A glycine in an exposed strand was the most distinctive residue of the site on the target, a YbaB/EbfC DNA-binding family protein from Catellatospora. Having no side chain, it offered a partner only backbone, amid a threonine-rich sheet bordered by helices. The binder was a nanobody of 124 residues, and a script made each set of changes on the best design so far, here called the template. All structures and outcomes described here were predicted by a model, and none was measured in an experiment.

The target sequence was: MFGDPEEGYRRVDDWQAAIEARAARARELAQRQSELGATVSVAEGSVTATVDHSGRLTTLKLDDRVRGWSLEKLSRTVIEANDAARQAVRTQLDQLIDEAGLRDAP

The starting nanobody was: QVQLVESGGGLVQPGGSLRLSCAASGFTLSDYNVAWFRQAPGKEREGVSWLNSLLGSTTYVDSVKDRFTISRHNANNTVYLQMNMLKPEDTAIYYCAAIPPVFYSRGTSGYQYWGQGTQVTVSS

Residues were numbered sequentially along each chain, without an antibody numbering scheme. At the start, CDR3 lay along the target strand, with binder Val102, Tyr104 and Arg106 forming backbone-to-backbone hydrogen bonds to target Thr39, Gly37 and Glu35, respectively. Binder Phe103 rested against target Ala88 and Gln92, and binder Ser109 bonded to target Arg32. In CDR2, binder Asn52 formed a hydrogen bond to target Thr39, which binder Leu54 and Leu55 also touched.

The first design carried p.Gly110Tyr in CDR3 and performed about as well as the starting nanobody in silico. The glycine had only grazed target Gln92, whereas the tyrosine bonded to the backbone of target Arg32 and lay against Arg32, Leu36, Gln92 and Leu96. Meanwhile, target Leu36 exchanged its contact with binder Tyr104 for one with Phe103, and binder Arg106 lost its packing against target Glu35. Gains and losses may have cancelled, and the change was not kept.

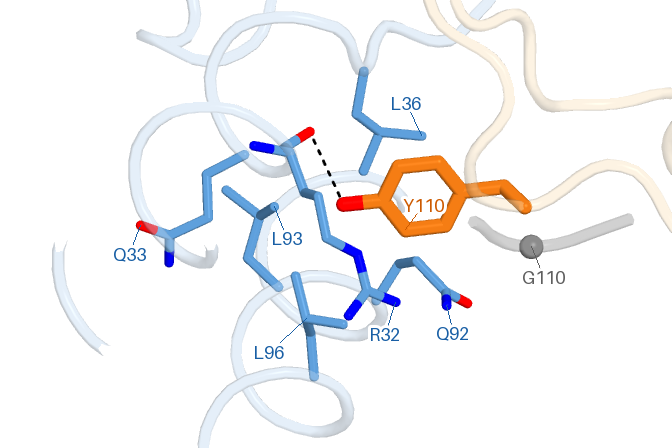
The p.Gly110Tyr change beside target Arg32, Leu36, Gln92 and Leu96, with the old residue in gray, the new one in orange and the target in blue. Only one of the repeated predictions is pictured each time, with dashes for its possible hydrogen bonds; the description keeps to bonds found in a majority of the models.

With p.Leu55Glu in CDR2 and p.Phe103Tyr in CDR3, the modelled interaction got stronger. Binder Leu55 had leaned on target Thr39, Thr59 and Lys61; the glutamate kept the Thr59 contact, formed a hydrogen bond to target Thr50 and bonded through its backbone to Lys61. Binder Tyr103 met target Ala88 and Gln92 just as phenylalanine had. A carboxylate plausibly suited the hydroxyl-rich sheet better than leucine, although neither change was tested alone. This design became the template.

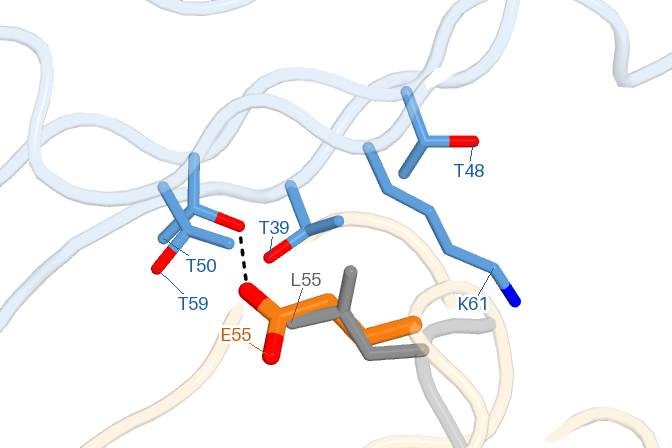
The p.Leu55Glu change among target Thr39, Thr48, Thr50, Thr59 and Lys61.

A design combining p.Tyr104Phe and p.Ser105Thr underperformed the template by a wide margin in silico. In the template, binder Tyr104 covered target Gly37, Ala38 and Thr50 and bonded to the backbone of target Val51, while binder Ser105 only brushed target Glu35 and Leu36. The variant could not be placed reliably. Loss of the tyrosine hydroxyl was one possible cause, and added branching at position 105 was another.

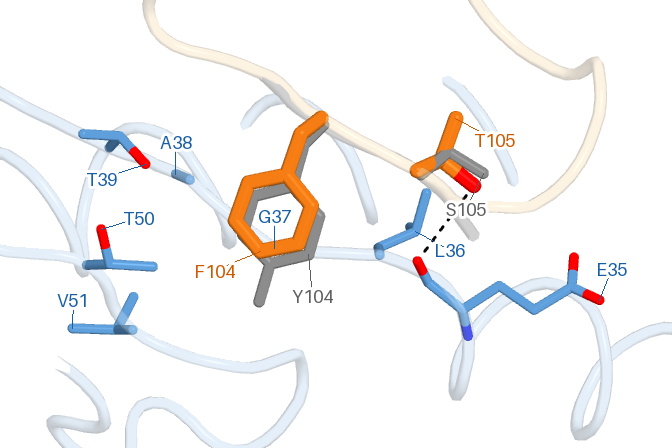
The p.Tyr104Phe and p.Ser105Thr changes beside target Glu35 to Thr39, Thr50 and Val51.

The pair p.Glu55Thr and p.Tyr104Ile was predicted to bind more weakly than the template. Binder Thr55 kept the backbone bond to target Lys61 but no longer reached Thr50 or Thr59. Binder Ile104 preserved the pairing with target Gly37 and gained a backbone bond to target Gln92, yet lost Thr50 and Val51. Both shorter side chains had thus withdrawn from target Thr50, and either could have caused the decline.

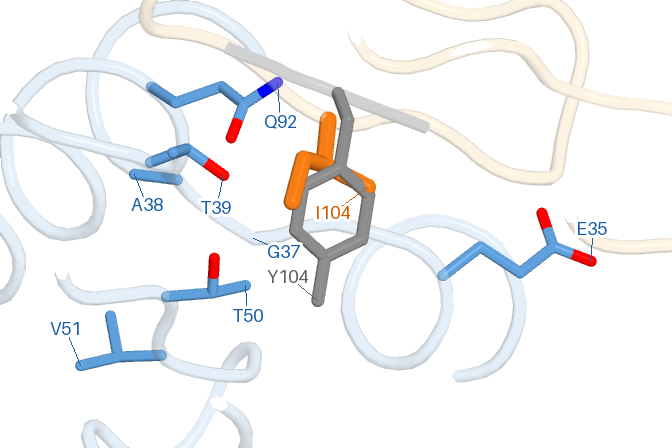
The p.Tyr104Ile change with target Gly37, Ala38, Thr50, Val51 and Gln92.

At the same positions, p.Glu55Tyr and p.Tyr104Gln made the nanobody much less likely to bind, by the model. No dependable arrangement of the complex emerged. A bulky ring had replaced the carboxylate near target Thr50, and a flexible amide had replaced the ring over target Gly37 and Ala38, so both loops may have been disturbed.

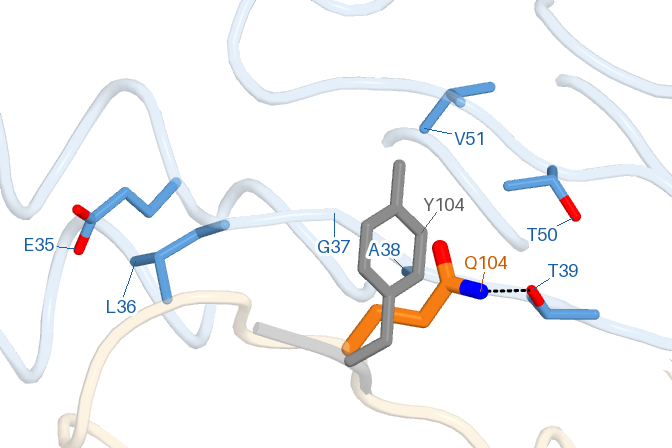
The p.Tyr104Gln change near target Gly37, Ala38, Thr50 and Val51.

When p.Asn52Arg accompanied p.Tyr104Phe, the modelled interaction became far weaker. Binder Asn52 had bonded to target Thr39, in a space that a long, charged arginine might not fit, and phenylalanine again removed the hydroxyl at binder position 104. The model settled on no binding mode, and because phenylalanine had once more come with a second change, its share remained uncertain.

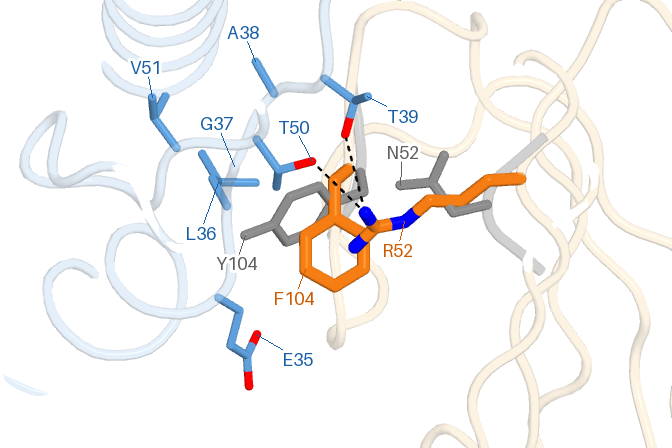
The p.Tyr104Phe and p.Asn52Arg changes with target Gly37, Thr39, Thr50 and Val51.

On its own, p.Tyr104Arg greatly underperformed the template in silico. The variant had no trustworthy placement, and here position 104 alone was responsible. A flexible, positively charged side chain was probably a poor substitute for a flat ring on the uncharged patch formed by target Gly37, Ala38 and Thr50.

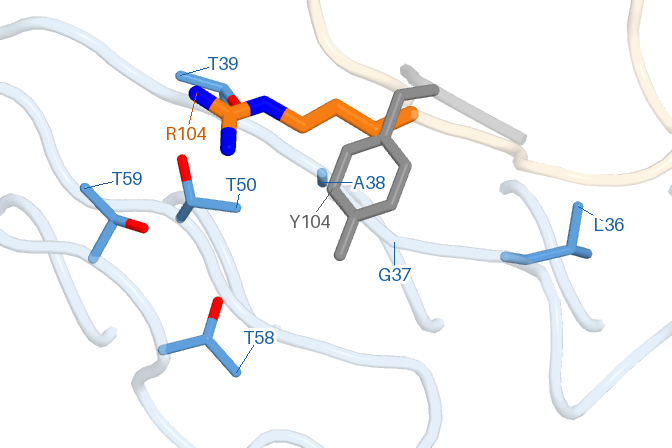
The p.Tyr104Arg variant laid onto the template's pose, with target Gly37, Ala38, Thr50, Thr58 and Thr59.

The design bearing p.Gly56Glu and p.Gly107Arg was predicted to bind much more weakly. These binder glycines had made only glancing contact with target Lys61 and Glu35, respectively, so their contacts did not explain why the variant lacked a well-defined position. Glycine permits tight turns that other residues resist, and one or both loops may have been unable to accommodate a long side chain.

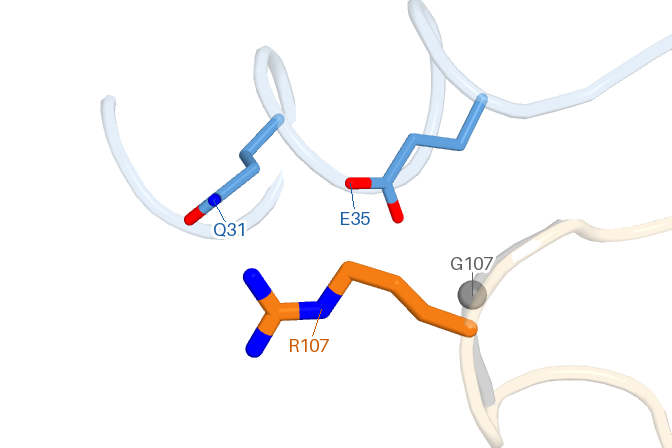
The p.Gly107Arg change beside target Gln31 and Glu35.

Introducing p.Pro101Asp and p.Val102Tyr left the modelled interaction essentially unchanged. Binder residue 101 stayed at the fringe of target Thr39, and Tyr102 made the same backbone pairing with that threonine as valine had. A contact made through the main chain could explain the tolerance of so different a side chain. The template was retained.

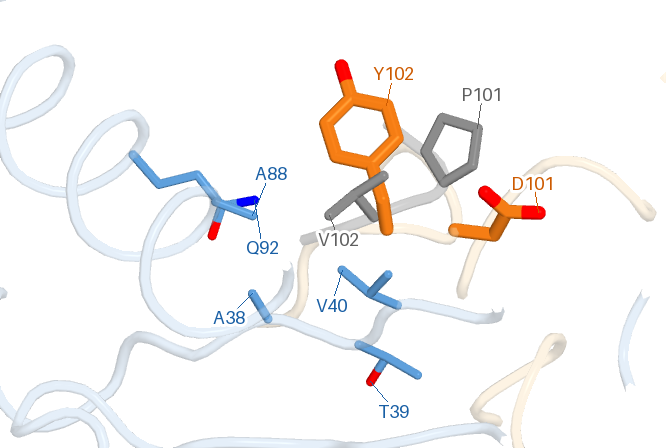
The p.Val102Tyr and p.Pro101Asp changes with target Ala38, Thr39, Val40, Ala88 and Gln92.

By the model, the single change p.Glu55His made binding far less likely. Binder Glu55 had engaged target Thr50, Thr59 and Lys61, whereas the histidine variant could not be positioned with any certainty. A largely neutral ring presumably could not reproduce the reach and hydrogen bonding of glutamate, or its charge complementarity with the nearby lysine.

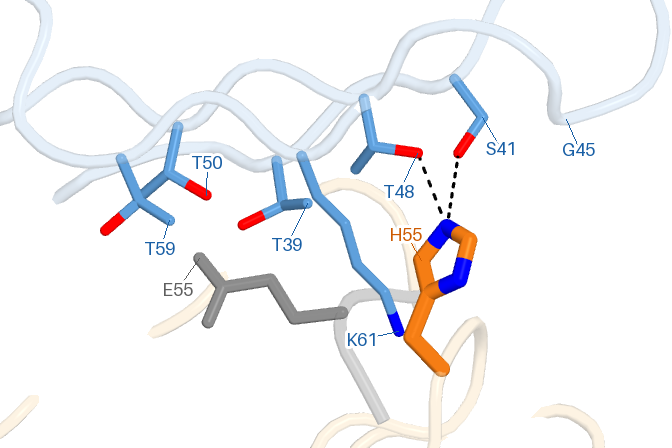
The p.Glu55His change among target Thr39, Thr48, Thr50, Thr59 and Lys61.

Together, p.Gly56Asp and p.Pro101Ala outperformed the template in silico. The contacts offered no explanation, since binder residues 56 and 101 still only skimmed target Lys61 and Thr39, respectively. Aspartate may have attracted the lysine at a distance, or alanine may have relaxed CDR3. In either case, glycine was not required at position 56. Both changes joined Glu55 and Tyr103 in the new template.

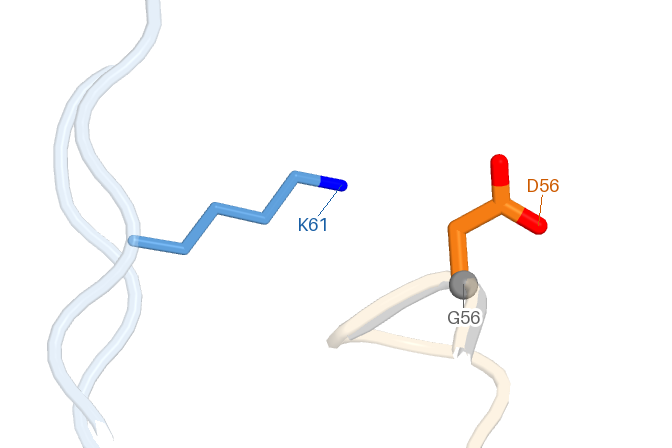
The p.Gly56Asp change beside target Lys61.

The modelled interaction weakened sharply with p.Ile99Ser and p.Ser109Lys. Binder Ser109 had formed a hydrogen bond to target Arg32, and lysine would have brought a like charge toward that arginine. Binder Ile99 had scarcely reached target Gln92 but may have supported the base of CDR3. With no reliable structure of the complex, both explanations remained inferences.

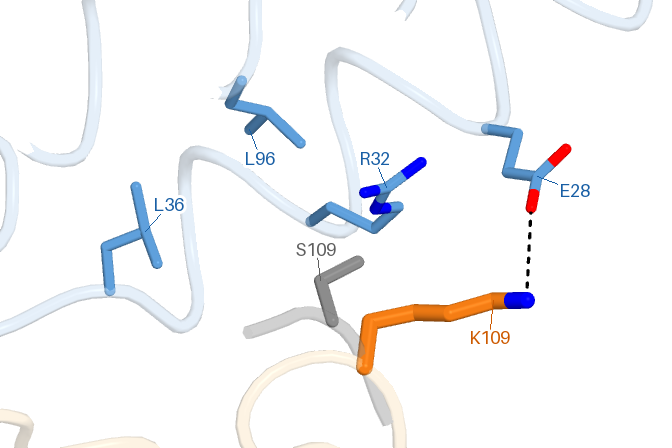
The p.Ser109Lys change with target Glu28, Arg32, Leu36 and Leu96.

A design carrying only p.Tyr104Thr was predicted to bind more tightly than the template. In that template, binder Tyr104 spread over target Leu36, Gly37, Ala38 and Thr50, without the earlier bond to Val51. Threonine gave up much of this surface but kept the backbone pairing with Gly37, added a side-chain hydrogen bond to the backbone of that glycine, and bonded through its own backbone to target Gln92. A hydroxyl held close to the main chain apparently suited the exposed strand better than broad coverage did. Thr104 was carried forward.

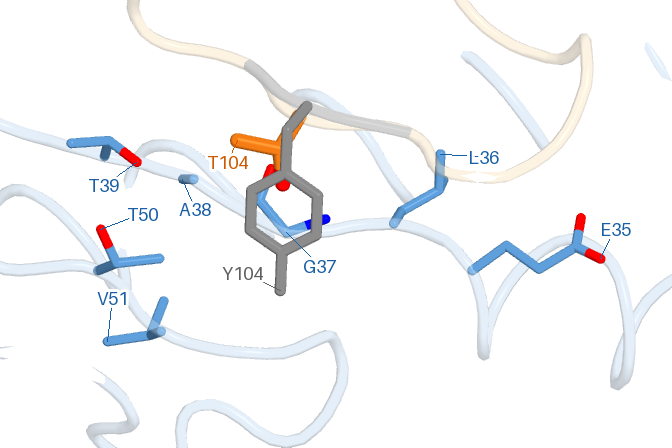
The p.Tyr104Thr change beside target Glu35 to Thr39, Thr50 and Val51.

The changes p.Tyr103Phe and p.Thr104Tyr, which restored the starting residues at both positions, underperformed the new template in silico. Binder Phe103 still lay against target Ala88 and Gln92. Binder Tyr104 recovered its broad footprint but lacked the additional bonds of threonine to target Gly37 and Gln92. New contacts from binder Glu55 to target Thr59 and binder Arg106 to target Glu35 did not compensate. Read with the preceding design, this implicated position 104, without excluding a contribution from 103.

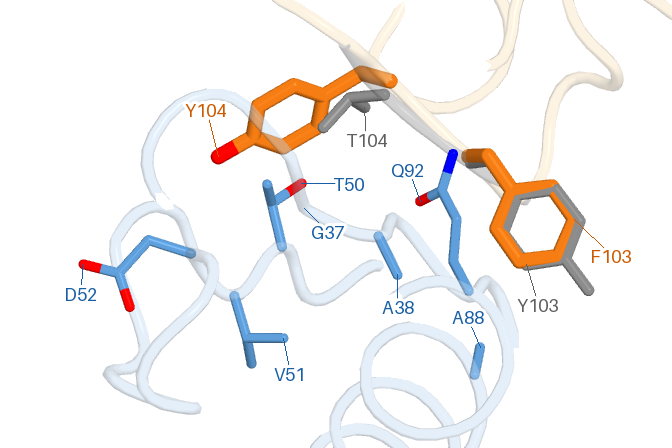
The p.Thr104Tyr and p.Tyr103Phe changes with target Gly37, Ala38, Thr50, Ala88 and Gln92.

With p.Thr104Leu and p.Ser109Asp, the model judged the nanobody much less likely to bind. It found no convincing fit to the target. Leucine had no hydroxyl to offer target Gly37, while aspartate replaced the serine that had bonded to target Arg32. An acid might have been expected to suit that arginine, but its effect could not be separated from that of the leucine.

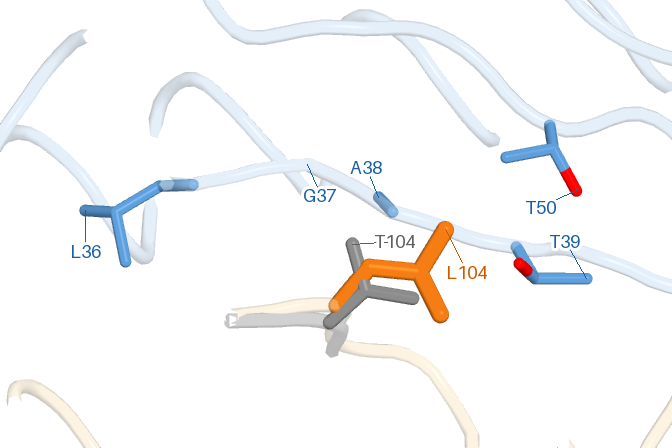
The p.Thr104Leu variant laid onto the template's pose, with target Leu36 to Thr39 and Thr50.

In CDR2, p.Leu54Thr alone made the modelled interaction far weaker. Binder Leu54 had rested on target Thr39, whereas threonine held no consistent contact. The loss spread to its neighbours: binder Asn52 no longer bonded to target Thr39, and binder Glu55 parted from target Thr50 and Thr59. The larger, nonpolar leucine therefore seemed to seat the whole loop on the sheet.

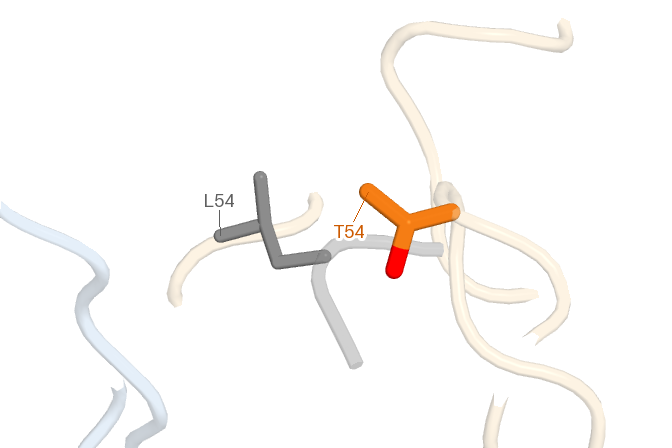
The p.Leu54Thr change, with the old binder laid onto the new pose and no target residue near enough to be drawn.

Combining p.Gly107Val with p.Ser109Gly gave a design predicted to bind much more weakly. Binder Val107 and Arg106 both gained contact with target Glu35, but binder Gly109 lost the hydrogen bond to target Arg32. That bond may have mattered more than the added packing, or valine may have strained a turn suited to glycine. Neither change was kept.

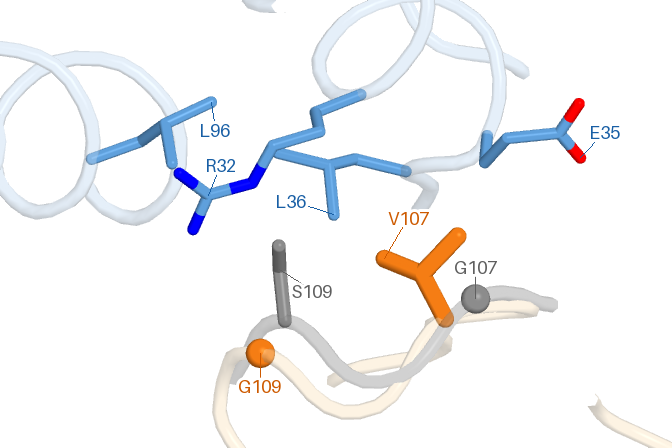
The p.Ser109Gly and p.Gly107Val changes with target Arg32, Glu35, Leu36 and Leu96.

The best design overall carried p.Leu55Glu, p.Gly56Asp, p.Pro101Ala, p.Phe103Tyr and p.Tyr104Thr. It far outperformed the starting nanobody in silico, and its interface was predicted with confidence.

Its sequence was: QVQLVESGGGLVQPGGSLRLSCAASGFTLSDYNVAWFRQAPGKEREGVSWLNSLEDSTTYVDSVKDRFTISRHNANNTVYLQMNMLKPEDTAIYYCAAIPAVYTSRGTSGYQYWGQGTQVTVSS

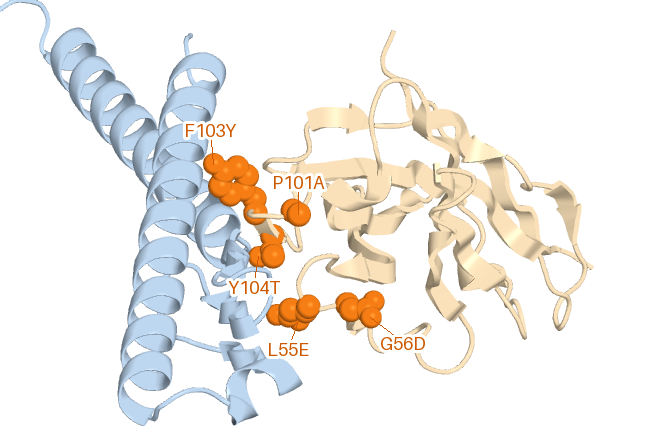
The whole final complex, with the target in pale blue, the binder in pale orange and the side chains that differ from the start as orange spheres.

Taken together, the predictions favored a binder whose CDR3 backbone, at positions 102, 104 and 106, paired with target Thr39, Gly37 and Glu35. At binder position 104 they preferred threonine, with its short reach to the backbone of the target glycine, accepted tyrosine and disfavored arginine. Phenylalanine, isoleucine, glutamine and leucine appeared there only in paired changes, all of which underperformed. Binder position 103 held an aromatic ring against target Ala88 and Gln92, while positions 101 and 102 tolerated quite different side chains.

In CDR2, the predictions favored leucine at 54 against target Thr39 and glutamate at 55 beside target Thr50 and Lys61, with aspartate at 56 as part of a beneficial pair. Threonine at 54 and histidine at 55 were the clearest choices to avoid. They also supported keeping binder Asn52 for target Thr39, binder Ser109 for target Arg32, and binder Ile99 and Gly107, perhaps for loop shape, although each of these had been changed only alongside another residue.